A tryptophan, the only aromatic residue of the site, sits beside an exposed β-strand in our target, ribonuclease H from Chloroflexota. An 86-residue minibinder was modelled against that strand. All structures and binding outcomes described here came from computational prediction, and none was measured.

Target: MPRLYLRASCKGNPGPGGWGVVLEEGDDTEQASGSEPQTTNNRMEITAAIEGLLLLPPGSEVQIFTTSDYVYQGITQWIRNWRKRNWMKKGGEKPVANADLWQALDKLADNYTIRWINAKGRDLTGLEEAGKLAANAIQVV

Starting binder: EPENALVAVRVKYRRSSSGDGGRTTTITIIEVEFTFADGRRERLEPEEPNSSSSTVRVPYAFDHALYPRAYFDVTDNGVTIEFVRR

Here is the predicted structure of the unmutated complex.
């Protein structure tokens, strides 16, 4: 089963941010990273999940390791109610925070069989490498 | 000044083991892709597509003036990218 490791970094909140992902399958490794000049930790954490899944063909089974309580709770707990409320906050006047990225992730994730793992605090090589990618991707121009 | 900033990098590579008992690890870079701020993607071919169990600098020519070469350092822990400005 492919293993996907997700990490994000942001200097300030908001501020320059980066995301980093590592996909391991057998002897093959695929890594990706990217940056945004003005963003938040939470947005980069969701972005890492989206970009990581895009490394895989649709229909793949994957085990995803995240250190983000925000992403883990969102995808495993909150997303059910967000769907029911059409991605609106209680009261119906404003979208939930980061609704654009959450809707993209939800739609994308539907094409995969995913085992989400909250690996916060665990010392895994793939998470360490994804973290370096995220930090190194932050562009300071 | 850069006219189009680099916003994402993707690298695919393969680990292989050889020799007695698999003691030698070789890293082969398979694919490199850069994504720019305007959404353009450029698939780049390493000038010397080699691999090893040690740090390897892969000279990389692309037409972005700010970063005339990209080097990939290959280690036992993975692949990193260094950019060399003019």
């Amino acid at each position: 089963m492919p293993r996907l490791y997700l990490r994000a970094s942001c200097k300030g909140n908001p501020g320059p941010g980066g995301w980093g992902v590592v996909l391991e399958e057998g002897d093959d490794t695929e890594q990706a990273s990217g940056s945004e000049p003005q963003t938040t930790n939470n947005r980069m954490e969701i972005t890492a999940a989206i970009e990581g899944l895009l490394l895989l063909p649709p229909g793949s089974e994957v085990q995803i390791f995240t250190t983000s309580d925000y992403v883990y709770q969102g995808i495993t707990q909150w997303i059910r109610n967000w769907r029911k409320r059409n991605w609106m906050k209680k009261g119906g006047e404003k979208p939930v925070a980061n609704a654009d990225l959450w809707q993209a992730l939800d739609k994308l994730a539907d094409n995969y069989t995913i085992r989400w793992i909250n690996a916060k605090g665990r010392d895994l090589t793939g998470l360490e490498e994804a973290g370096k990618l995220a930090a190194n991707a932050i562009q300071v121009v | 000044e850069p006219e189009n900033a680099l916003v994402a990098v993707r690298v695919k590579y393969r680990r292989s083991s050889s020799g007695d008992g698999g003691r030698t690890t070789t890293i082969t870079i398979i694919e490199v892709e850069f994504t720019f701020a305007d959404g353009r993607r450029e698939r780049l071919e390493p000038e010397e597509p080699n691999s090893s169990s040690s740090t390897v600098r892969v000279p990389y020519a692309f037409d972005h003036a700010l970063y005339p070469r990209a080097y990939f350092d290959v280690t036992d822990n993975g692949v990193t990218i260094e950019f060399v400005r003019r």

The binder's first strand ran antiparallel to the target's. Binder Val7, Val9, Val11, Tyr13 and Arg15 made backbone hydrogen bonds with target Ser35, Ser33, Gln31, Thr29 and Asp27, respectively. Between them, binder Arg10 and Arg14 formed salt bridges with target Glu30 and Asp28. Each step began from the working design, the best so far, which initially was this binder.

## Step 1: Positions 11 and 12

Our model suggested that Val11→Ile with Lys12→Pro greatly hindered recognition of the target. Binder Ile11 kept its backbone bond to target Gln31 but lost the side-chain packing, and the pose shifted. Proline fits β-strands poorly and was the likelier culprit.

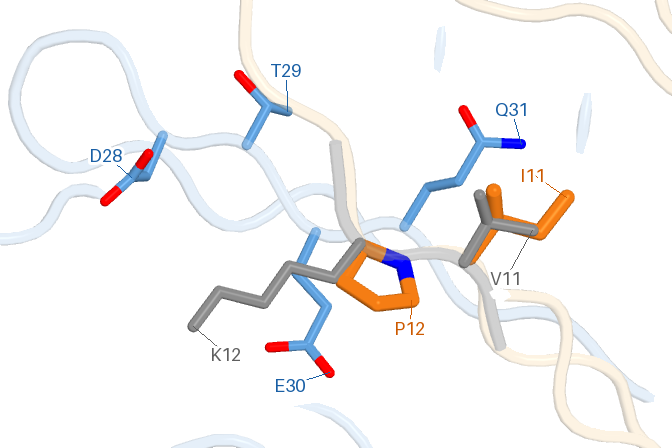
Val11→Ile and Lys12→Pro near target Glu30 and Gln31, with old side chains gray, new ones orange and target residues blue. Dashes in these pictures mark polar contacts in a single prediction; the text counts only contacts that most of the models share.

## Step 2: Positions 7, 8, 10 and 13

Carrying Val7→Pro, Ala8→Lys, Arg10→Gln and Tyr13→Phe, the binder was predicted to bind far worse than the working design. No reliable pose emerged. Proline cannot donate a backbone hydrogen bond to target Ser35, and glutamine cannot form a salt bridge with target Glu30; either may have mattered.

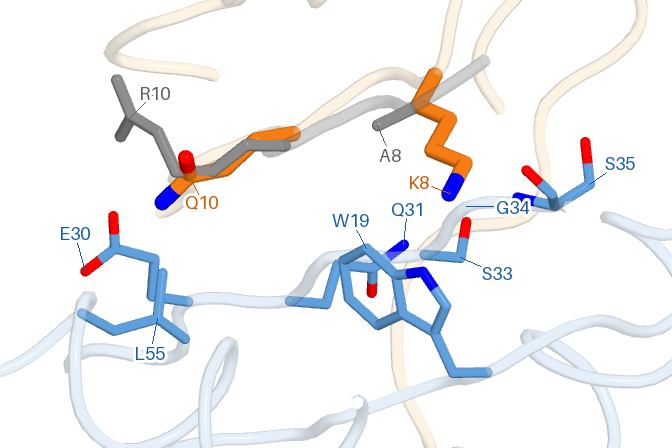
Arg10→Gln and Ala8→Lys, laid onto the earlier pose, near target Trp19, Glu30 and Leu55.

## Step 3: Positions 8, 14, 15 and 77

The Ala8→Glu, Arg14→Gln, Arg15→Leu and Asn77→Gln variant performed far worse in the model than the working design. Its placement was uncertain, but removing arginines and adding a carboxylate plausibly suited this acidic target strand badly.

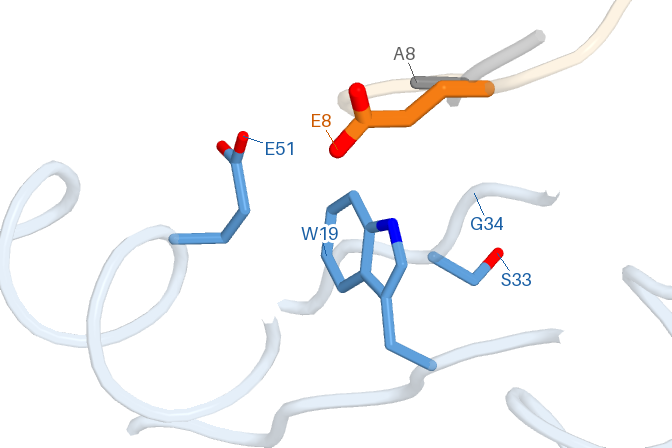
Ala8→Glu, laid onto the earlier pose, near target Trp19 and Glu51.

## Step 4: Positions 11 and 13

Once Val11→Ile and Tyr13→Leu were introduced, the binder was expected to bind more loosely. Both positions stayed paired, and binder Leu13 still lay against target Thr29. Target Gln31, however, lost its packing with binder position 11 and its hydrogen bond to binder Val79, which may explain the decline.

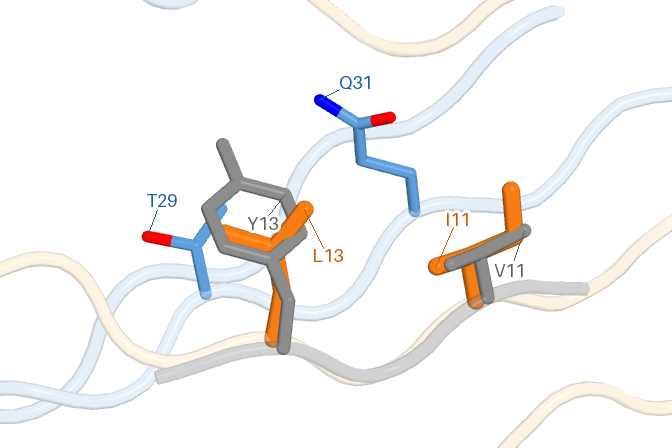
Tyr13→Leu and Val11→Ile beside target Thr29 and Gln31.

## Step 5: Positions 7, 8, 11 and 15

Val7→Ser, Ala8→Glu, Val11→Phe and Arg15→Tyr produced far looser predicted binding than the working design. The model could not place this binder with confidence, so no contact explained the result. Losing strand-favoring valines may have contributed.

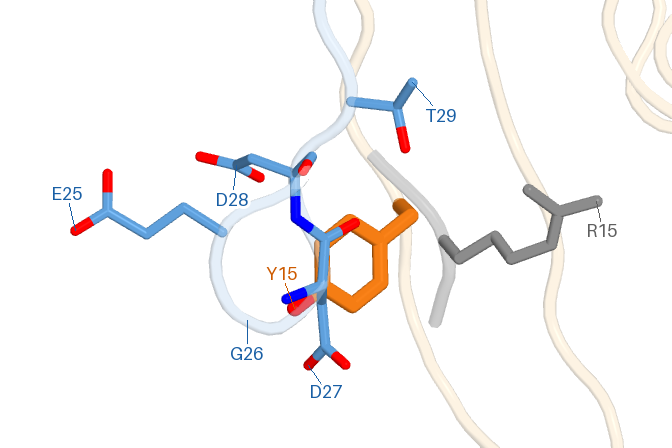
Arg15→Tyr, laid onto the earlier pose, near target Asp27.

## Step 6: Positions 8 and 15

The model suggested that Ala8→Met with Arg15→Pro hindered recognition. Binder Met8 settled against target Trp19, which alanine had only grazed, but binder Pro15, lacking an amide hydrogen, lost the backbone bond to target Asp27. The added packing apparently did not compensate.

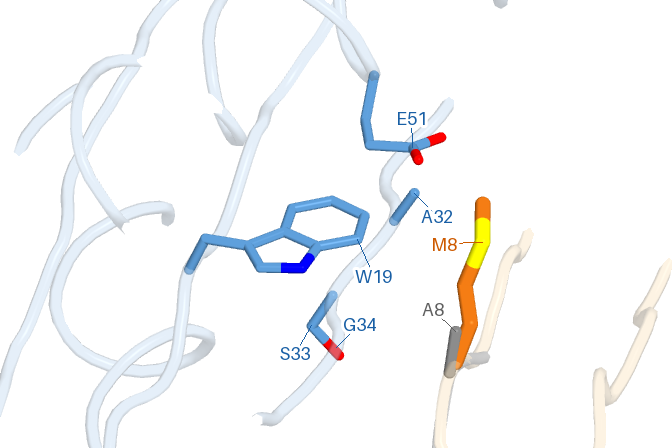
Ala8→Met beside target Trp19.

## Step 7: Positions 12 and 13

With Lys12→Tyr and Tyr13→Phe, the binder was computed to bind far worse than the working design. The strand changed register: binder Phe13 paired with target Gln31 instead of Thr29, and binder Tyr12 left target Glu30 for Ala32 and Leu55. That hydrophobic patch may have attracted the new ring.

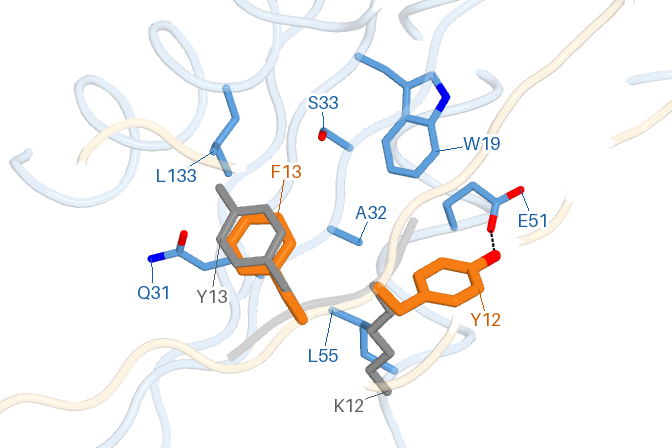
Tyr13→Phe and Lys12→Tyr near target Gln31, Leu55 and Leu133, with the old binder laid onto the new pose.

## Step 8: Positions 12, 25, 59 and 74

Against the target, the Lys12→Pro, Thr25→Ile, Pro59→Arg and Val74→Ile variant was predicted to perform far worse. It found no dependable pose. Of these binder residues, only Lys12 had steadily touched the target, so suspicion again fell on a mid-strand proline, although the others could have disturbed the fold.

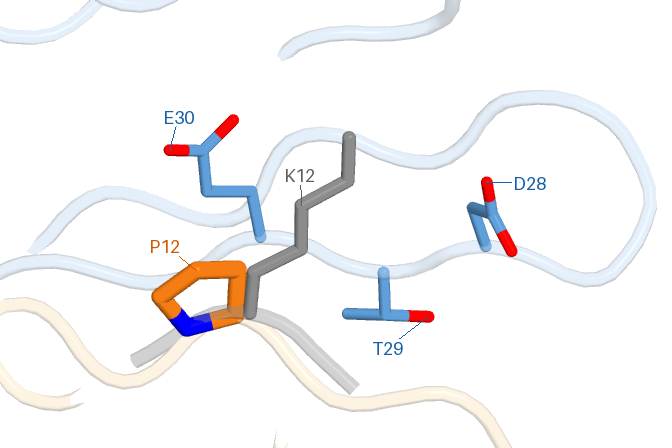
Lys12→Pro, laid onto the earlier pose, near target Asp28 and Glu30.

## Step 9: Positions 7 and 9

With Val7→Leu and Val9→Thr in place, the modelled binder bound about as before. The backbone bonds to target Ser35 and Ser33 persisted, suggesting some freedom where the main chain makes the contact. Neither substitution was kept.

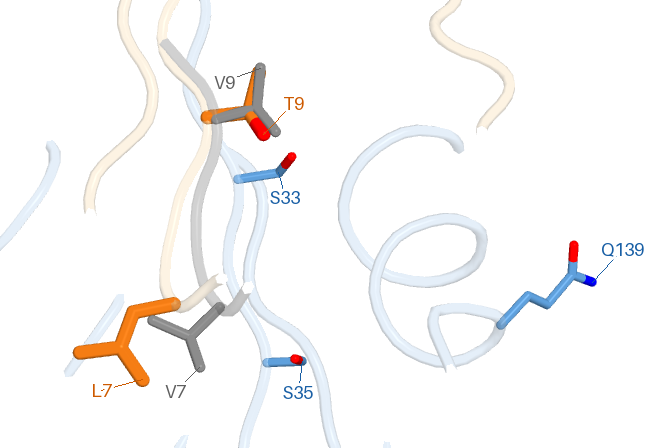
Val7→Leu and Val9→Thr beside target Ser33 and Ser35.

## Step 10: Positions 7, 9, 11 and 77

Val7→Ala, Val9→Ile, Val11→Gly and Asn77→Asp gave far looser computed binding. In a different pose, binder Gly11 paired with target Ser35 instead of Gln31, and binder Ala7 had no lasting contact. Glycine's flexibility may have weakened the strand's original register.

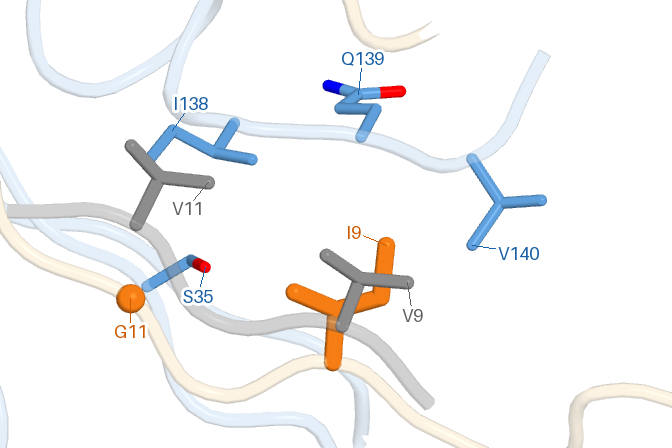
Val9→Ile and Val11→Gly near target Ser35 and Val140, with the old binder laid onto the new pose.

## Step 11: Positions 7, 8, 11 and 13

Our model indicated that Val7→His, Ala8→Asn, Val11→Gln and Tyr13→Leu severely hindered recognition. The strand slid by two residues, pairing binder Gln11 with target Ser33 and binder Leu13 with target Gln31. The new polar side chains found hydrogen bonds, but these seemed a poor replacement for the original arrangement.

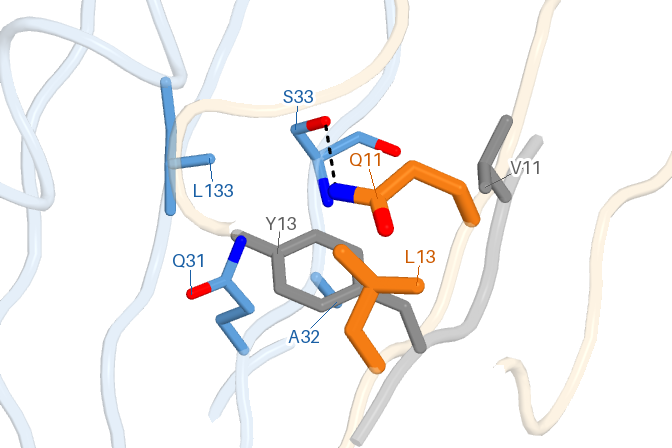
Val11→Gln and Tyr13→Leu near target Gln31 and Ser33, with the old binder laid onto the new pose.

## Step 12: Positions 5, 48, 65 and 82

Carrying Ala5→Arg, Glu48→Ala, Ala65→Pro and Glu82→Arg, the binder was predicted to bind better, and it became the working design. Binder Arg5 reached target Pro37, where alanine had made no steady contact, while the other substituted residues stayed off the target. Binder Tyr67 and Phe83 also gained packing against target Val140. A broader interface or a more positive charge may have helped, but no single substitution could be credited.

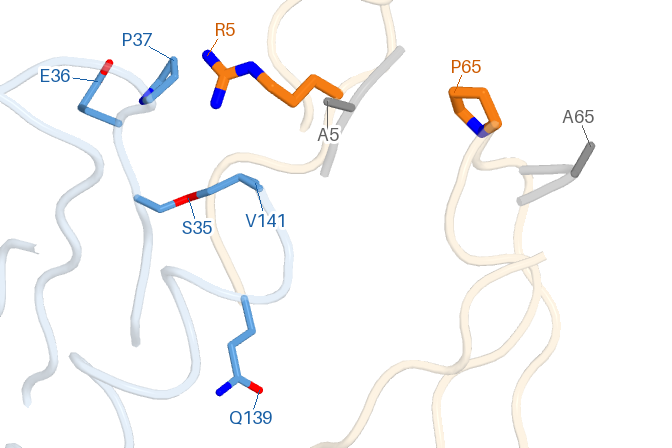
Ala5→Arg and Ala65→Pro with target Ser35, Pro37 and Val141.

## Step 13: Positions 9 and 10

The Val9→Met and Arg10→Lys variant performed worse in the model than the new working design. Binder Lys10 preserved the salt bridge to target Glu30 and the packing against target Ala32 and Leu55, and binder Met9 stayed paired. Packing against target Gln31 passed from binder Val11 to Tyr13, but the contacts offered no clear explanation.

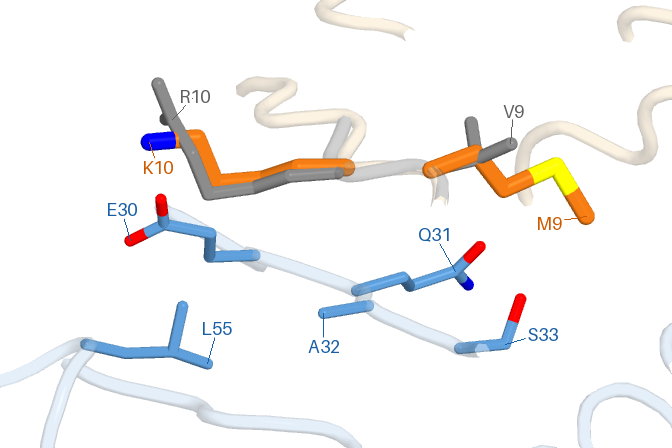
Arg10→Lys and Val9→Met beside target Glu30, Ser33 and Leu55.

## Step 14: Positions 9 and 14

Once Val9→Gln and Arg14→Tyr were made, the binder was expected to hold the target more loosely. Binder Gln9 added a hydrogen bond to target Ser33, while binder Tyr14 touched target Asp28 without arginine's salt bridge. The lost charge pair probably outweighed the gain.

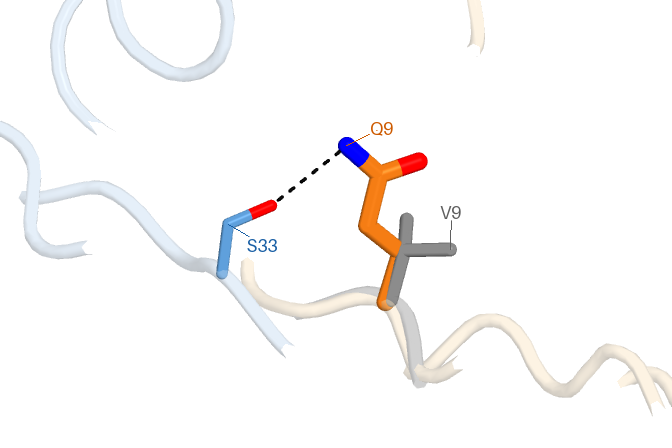
Val9→Gln beside target Ser33.

## Step 15: Positions 9 and 10 again

Val9→Ile with Arg10→His produced looser predicted binding than the working design. Binder Ile9 kept its backbone pairing. Binder His10 hydrogen-bonded to target Glu30, but the salt bridge and the contacts with target Ala32 and Leu55 disappeared, as might be expected of a shorter, mostly neutral side chain.

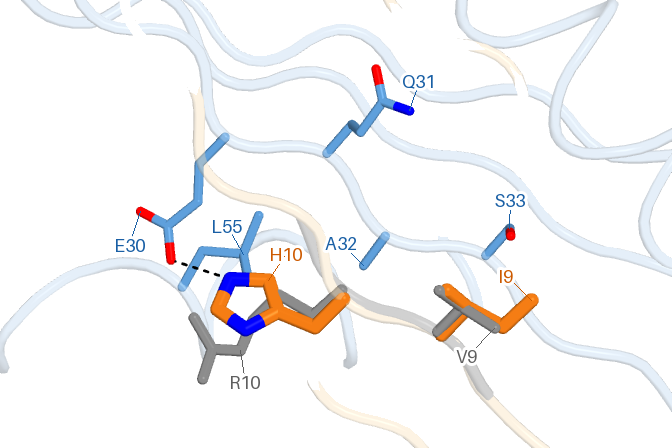
Arg10→His and Val9→Ile near target Glu30, Ala32 and Leu55.

## Step 16: Positions 11 and 50

The model suggested that Val11→Ile with Asn50→Ala enhanced recognition, and both entered the working design. Binder Ile11 retained its bond and packing with target Gln31, binder Ala50 stayed off the target, and binder Asn77 now rested against target Thr125 and Glu129. The same isoleucine had lost its packing in steps 1 and 4, so its effect may depend on the surrounding sequence; it was never tested alone.

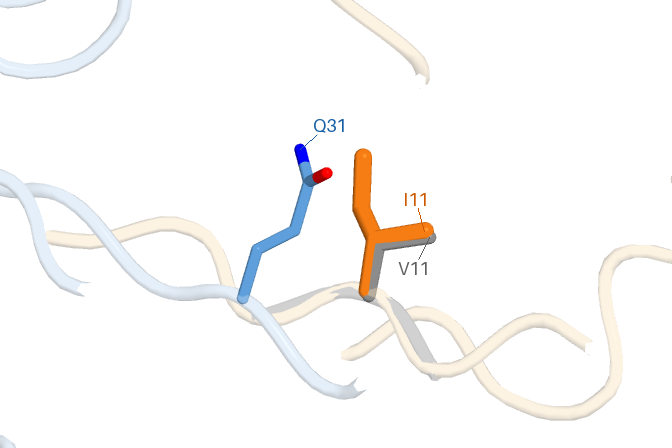
Val11→Ile beside target Gln31.

## Step 17: Positions 7 and 77

Bearing Val7→Thr and Asn77→Tyr, the binder was computed to bind worse than the working design. Binder Thr7 still paired with target Ser35, but binder Tyr77 gave up the contacts with target Thr125 and Glu129. The ring was perhaps too bulky for that helical surface.

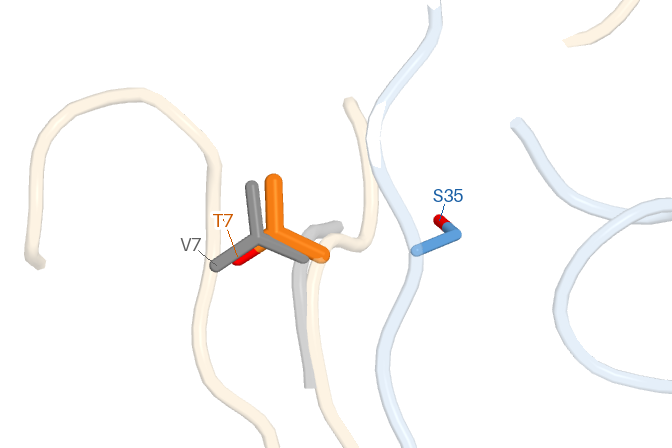
Val7→Thr beside target Ser35.

## Step 18: Positions 11 and 13 again

The Ile11→Leu and Tyr13→Ile variant was predicted to perform far worse than the working design. Binder Ile13 kept its contacts with target Thr29, but target Gln31 lost its packing with binder position 11 and its bond to binder Val79. Binder Asn77 also left the target helix. The resemblance to step 4 suggested that tyrosine supports the neighboring contacts, although losing β-branching at position 11 could also have mattered.

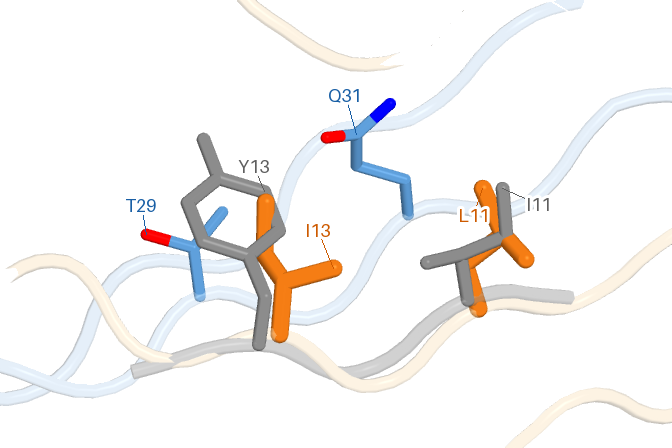
Tyr13→Ile and Ile11→Leu beside target Thr29 and Gln31.

## What the predictions favor

The best design came from step 16 and was predicted to bind far better than the start. It carried Ala5→Arg, Val11→Ile, Glu48→Ala, Asn50→Ala, Ala65→Pro and Glu82→Arg.

Final binder: EPENRLVAVRIKYRRSSSGDGGRTTTITIIEVEFTFADGRRERLEPEAPASSSSTVRVPYAFDHPLYPRAYFDVTDNGVTIRFVRR

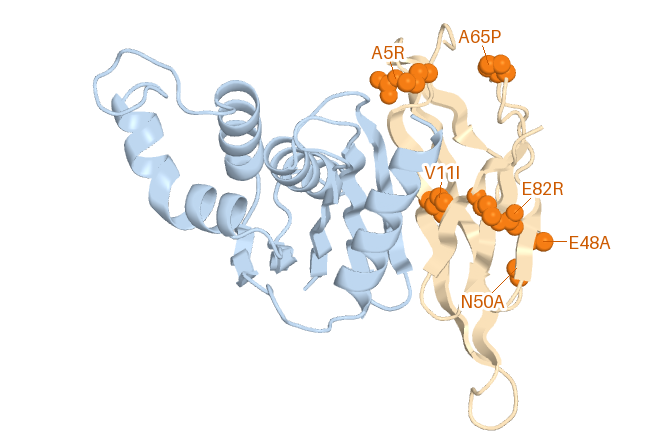
The final complex, with the target pale blue, the binder pale orange and side chains that differ from the start as orange spheres.

The predictions favor a regular binder strand, from positions 7 to 15, paired in register with target Ser35 through Asp27. On one face, they prefer arginine at binder positions 10 and 14, meeting target Glu30 and Asp28, with the former also reaching target Ala32 and Leu55. On the other, they prefer β-branched valine or isoleucine at position 11 against target Gln31, and tyrosine at 13 against target Thr29. Binder positions 7 and 9 tolerated leucine and threonine together.

Around the strand, the favored design placed Arg5 against target Pro37, a compact Asn77 against target Thr125 and Glu129, and Phe83 against target Val140. Because substitutions always came in groups, these preferences remain inferences. The predictions argue against proline or glycine in the pairing strand, a bulky ring at binder position 12 or 77, and removal of the positive charges facing the target's carboxylates.